# Swapping side chains in a minibinder against a MoaD/ThiS family protein

The target is a MoaD/ThiS family protein from Galbibacter sp.

Target sequence: MQVLLFGVTKDITSQDALDIPESENIMDVGQLKSYLKQKYPGLGQLSSLAVAVNSAYAEEDVQIKPTDELALIPPVSGG

Starting binder sequence: SEEERRREIRDLKRMRRLLERIYGNVAAALAAAGEPSEKLERELRTLKALMKEVDRELREAEAELD

All structures and changes in binding described here are computed predictions, not measurements.

Design 1. With M15Q/I22N, the binder is predicted to bind less tightly than the starting design. Both swaps lie in helix 1. Q15 keeps methionine's contact with target F6 and adds a hydrogen bond to target K10. I22 rests against target A52, S55 and Y57, whereas N22 no longer reaches A52. A polar amide may suit that largely nonpolar patch poorly, but the effects of the two swaps cannot be separated here.

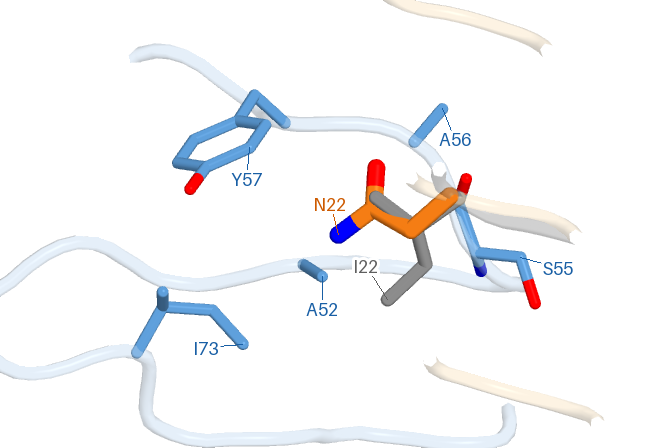
The I22N swap, with the old side chain in gray, the new one in orange, and target A52, S55, A56, Y57 and I73 in blue. The close-ups each come from a single predicted structure, whose polar contacts are dashed; some don't hold up in repeat predictions, and the text doesn't count them.

Design 2. The binder with L50F is expected to bind far less avidly than the starting design, still the best so far. L50, in helix 2, nestles against target F6, P74 and V76. The variant cannot be placed on the target reliably, so its contacts are unknown. The larger, rigid ring may not fit the interface as it stands.

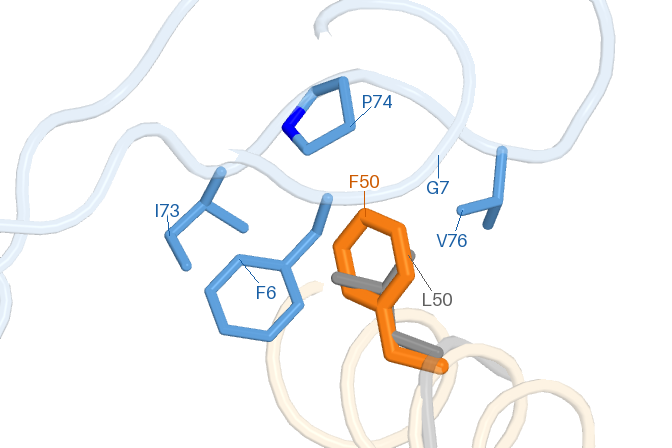
L50F laid onto the earlier design's pose, beside target F6, G7, I73, P74 and V76.

Design 3. Set L47A/E57V against the best design so far, and the variant is predicted to bind more weakly. In helix 2, A47 only grazes target Y57, where leucine packed, and V57 gives up the salt bridge to target K10. The binder shifts: its D11 takes over K10, but its L19, V26 and T46 lose their hold on target F6, Y57 and V76, respectively. Reduced nonpolar packing is a plausible cost.

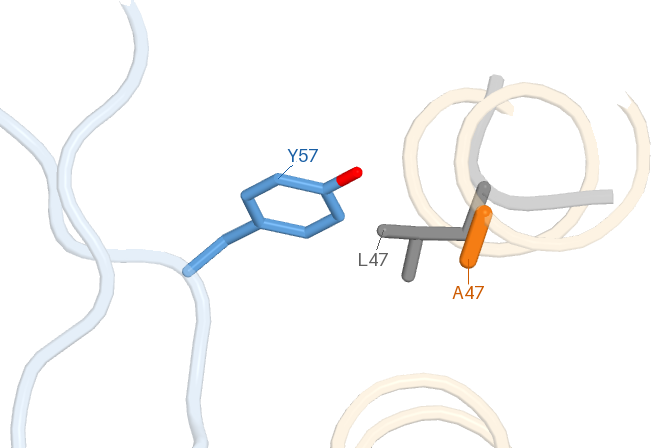
L47A beside target Y57, with the old binder laid onto the new pose.

Design 4. The L19A/T46Y variant looks, in the prediction, like a far worse binder than the best design so far. L19 in helix 1 touches target F6, and T46 in helix 2 touches target V76. No dependable bound structure emerges for the variant. Alanine may leave a gap, tyrosine may crowd the target loop, or both.

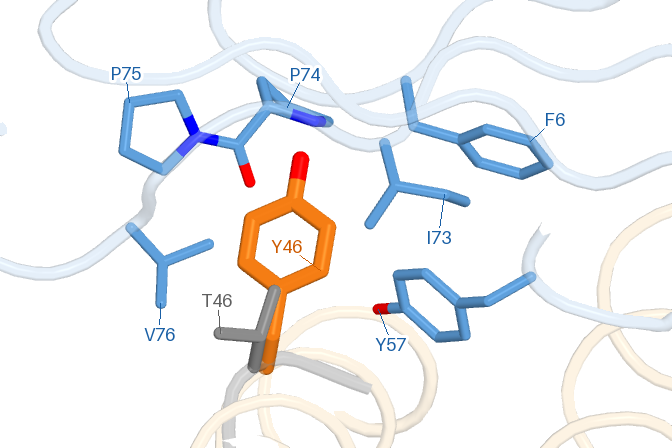
T46Y laid onto the earlier design's pose, near target F6, Y57 and I73 through V76.

Design 5. With L18Y/L19I, predicted binding is less tight than for the best design so far. In helix 1, Y18 keeps target F6 but trades target S55 and E69 for A52 and A71, while I19 loses leucine's contact with F6. The binder moves, breaking the salt bridge from its E57 to target K10 and bringing its E43 near the similarly charged target E59. Either change could hurt.

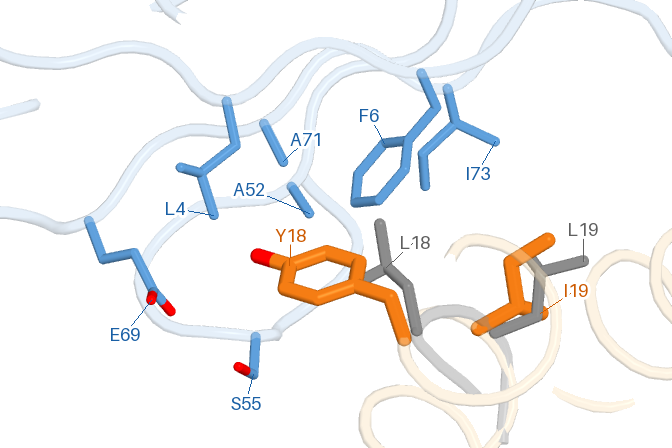
L18Y/L19I near target F6, A52, S55, E69 and A71, with the old binder laid onto the new pose.

Design 6. The binder with E43Q is expected to bind about as avidly as the best design so far. Glutamate and glutamine both lie against target Y57 from helix 2, suggesting that their shared shape matters more here than charge. The starting design stays in place.

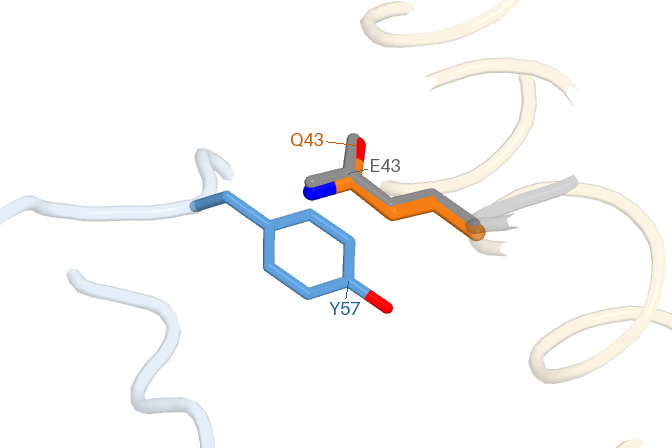
E43Q beside target Y57.

Design 7. For L18Y/L19V versus the best design so far, computed binding is weaker. Y18 touches target F6 and A71 but not S55 or E69, and V19 has no stable partner. Again the binder shifts and its E57 parts from target K10. Valine and isoleucine both branch near the backbone and may lack leucine's reach toward F6, though the tyrosine shared with design 5 could equally be responsible.

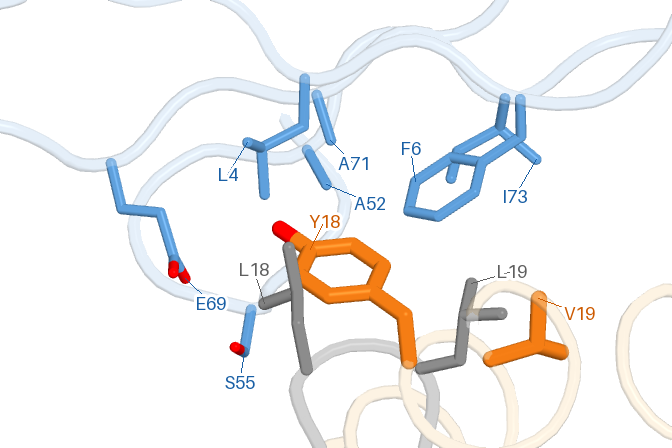
L18Y/L19V near target F6, A52, S55, E69 and A71.

Design 8. The D11I/I22M variant is modelled as a better binder than the best design so far. In helix 1, D11 has no lasting contact, whereas I11 leans on target D16. M22 retains target A52, S55 and Y57 and also reaches I73. Methionine's long, flexible side chain may fill this patch more fully, and removing a negative charge near target D16 may also help. Neither swap can take sole credit, and both are carried forward.

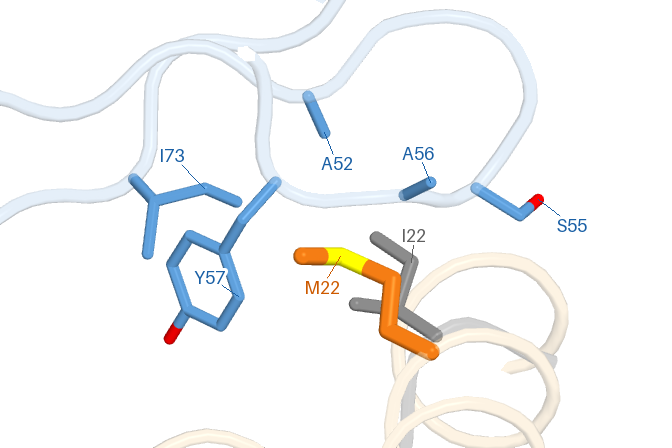
I22M among target A52, S55, A56, Y57 and I73.

Design 9. With M15Q, the binder is predicted to bind more tightly than design 8. M15 there packs against target L4, L5, F6 and A71. Q15 keeps L4 and F6 and hydrogen-bonds to the backbone of target L5 and D16, which probably compensates for burying its amide. The same swap bonded to target K10 in design 1, so its partners seem to depend on the surrounding sequence. Q15 is kept.

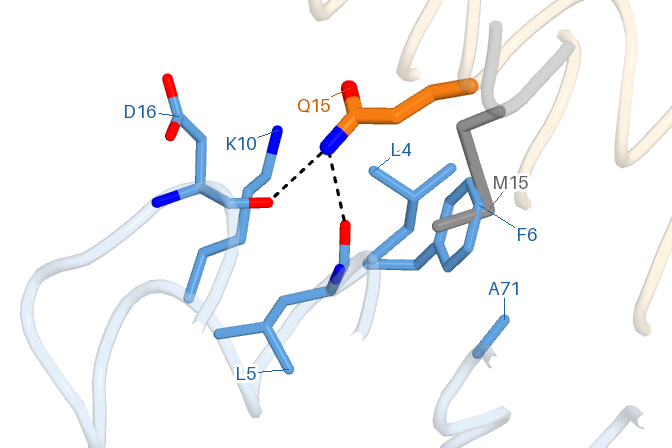
M15Q among target L4, L5, F6, K10, D16 and A71.

Design 10. The binder with E43Q should, by prediction, bind about as avidly as design 9, now the best so far. As before, either side chain packs against target Y57, and the charge seems dispensable. The binder keeps E43.

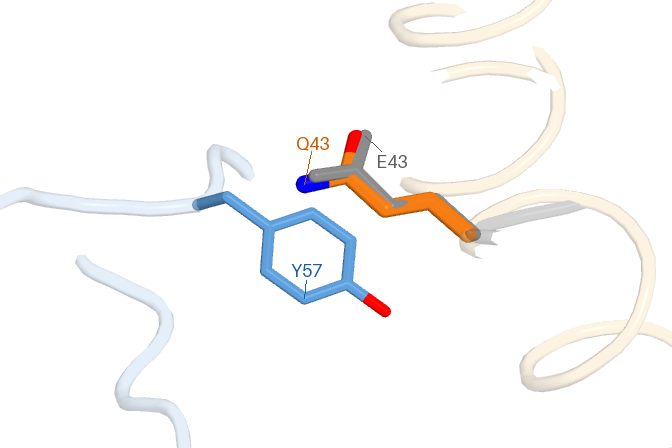
E43Q next to target Y57.

Design 11. Compare R7E/Q15I with the best design so far, and predicted binding is about the same. In helix 1, E7 loses arginine's salt bridge to target D16. I15 gives up the backbone hydrogen bonds but packs against target L4, L5 and F6. Meanwhile binder E8 pairs with target K10, and binder E57 bonds to the backbone of target G7. These gains may offset the losses. Neither swap is kept.

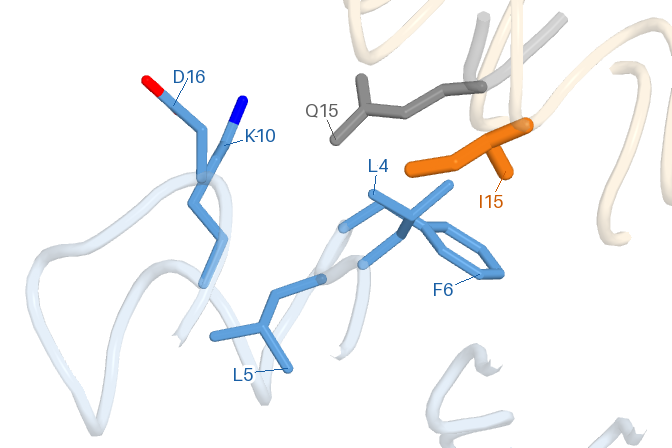
Q15I among target L4, L5, F6, K10 and D16.

Design 12. The L47W variant is modelled as a far worse binder than the best design so far. Tryptophan keeps leucine's contact with target Y57 and adds I73. However, binder M22 loses I73, and binder V26 and E43 lose Y57. The bulky ring seems to gain its contact by displacing its neighbours, which is why a swap must be judged across the whole interface.

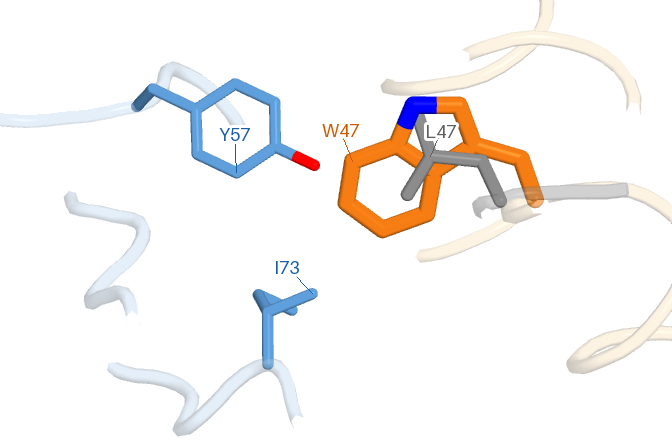
L47W beside target Y57 and I73.

Design 13. With A49M, the binder is predicted to bind about as tightly as the best design so far. Both side chains touch target V76 from helix 2, and methionine's extra length finds no new partner. Elsewhere, binder Q15 slips off target L4. Alanine seems sufficient and is retained.

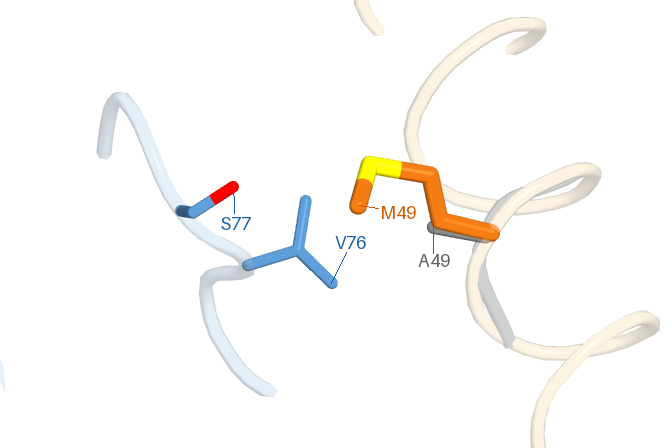
A49M beside target V76 and S77.

Design 14. The binder with L19F/A49R is expected to bind about as avidly as the best design so far. F19 meets target F6 as leucine does, while R49 keeps target V76 and adds a hydrogen bond to the backbone of target S77. Binder L12 and E53 gain contact with F6, but binder Q15 and L18 lose it, and Q15 also loses its bond to target D16. The exchanges may cancel out, and the swaps are not carried forward.

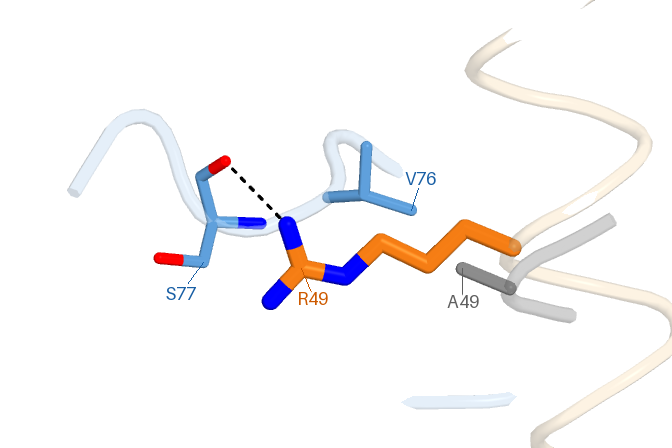
A49R beside target V76 and S77.

Design 15. For E43F versus the best design so far, computed binding is far weaker. F43 reaches target A50 and I73 as well as Y57, and nearby helix 2 residues gain packing too. In helix 1, though, Q15 loses target L4 and its bond to target D16, and L18 loses target A71. As in design 12, a large ring near Y57 may unsettle the fit elsewhere, although the contacts do not fully explain so large a drop.

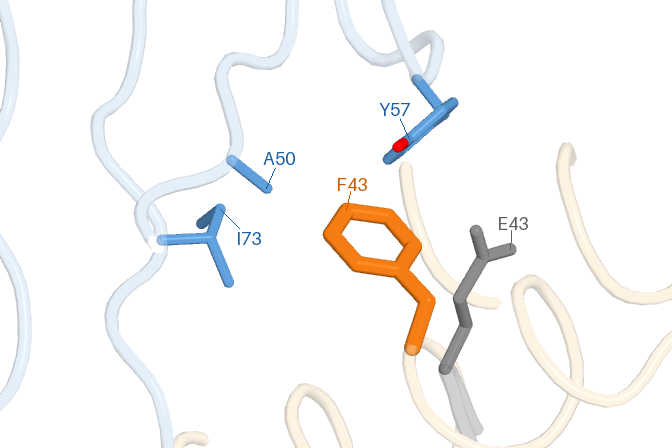
E43F among target A50, Y57 and I73.

Design 16. The N25S variant looks, in the prediction, like neither a better nor a worse binder than the best design so far. N25 in helix 1 hydrogen-bonds to the backbone of target S55, while the shorter serine makes no persistent contact. That bond apparently adds little, perhaps because water can replace it. N25 stays.

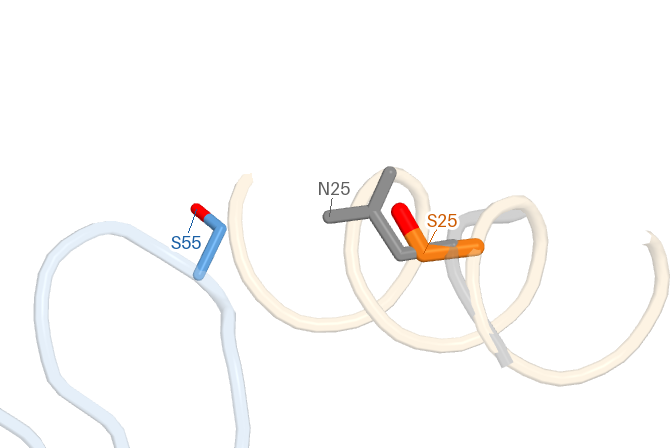
N25S beside target S55.

Design 17. With L50F, the binder is predicted to bind more tightly than the best design so far. F50 keeps leucine's contacts with target F6, P74 and V76 and adds G7 and I73, plausibly covering this nonpolar surface more completely. The same swap fared far worse in design 2. The only sequence differences are D11I/M15Q/I22M, so these helix 1 changes seem to let the ring fit, though the contacts do not show how. F50 is kept.

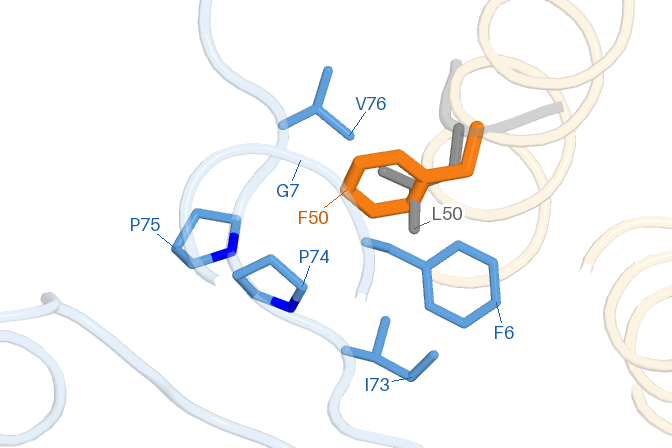
L50F among target F6, G7, I73, P74, P75 and V76.

The best design overall is design 17, which carries D11I/M15Q/I22M/L50F. It is predicted to bind far better than the starting design, and its interface is modelled with confidence.

Final binder sequence: SEEERRREIRILKRQRRLLERMYGNVAAALAAAGEPSEKLERELRTLKAFMKEVDRELREAEAELD

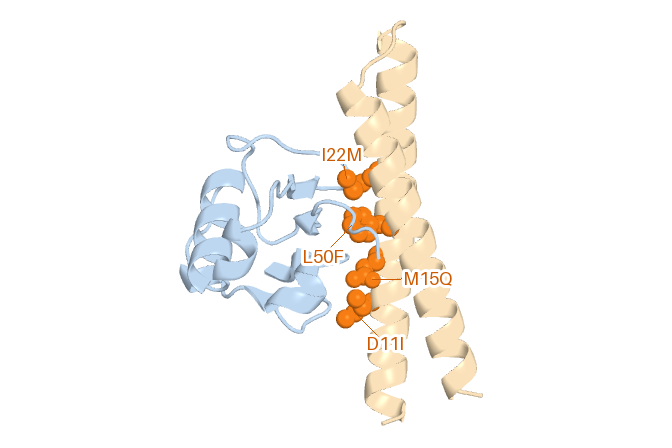
The whole final complex, with the target in pale blue, the binder in pale orange, and side chains that differ from the start as orange spheres.

Against this target, the predictions favor two helices that cover target F6, Y57 and the stretch from I73 to V76 with well-fitted nonpolar side chains. On the binder, that means leucine at 18 and 47, leucine or possibly phenylalanine at 19, and methionine at 22, tested only alongside isoleucine at 11. Glutamine at 15 is favored over methionine when it can bond to the target backbone, although isoleucine combined with R7E does about as well. Phenylalanine at 50 is favored only with the helix 1 swaps in place.

Around this core, the final model has salt bridges from binder R7, R21 and E57 to target D16, E69 and K10, respectively, though none is tested alone. The hydrogen bond at binder position 25, the charge at 43 and the side-chain length at 49 seem to matter little. The predictions argue against large aromatic rings at 43 or 47, and against the pairs M15Q/I22N, L47A/E57V, L19A/T46Y, L18Y/L19I and L18Y/L19V. They favor added bulk where it extends the packing without pushing other binder residues off the target.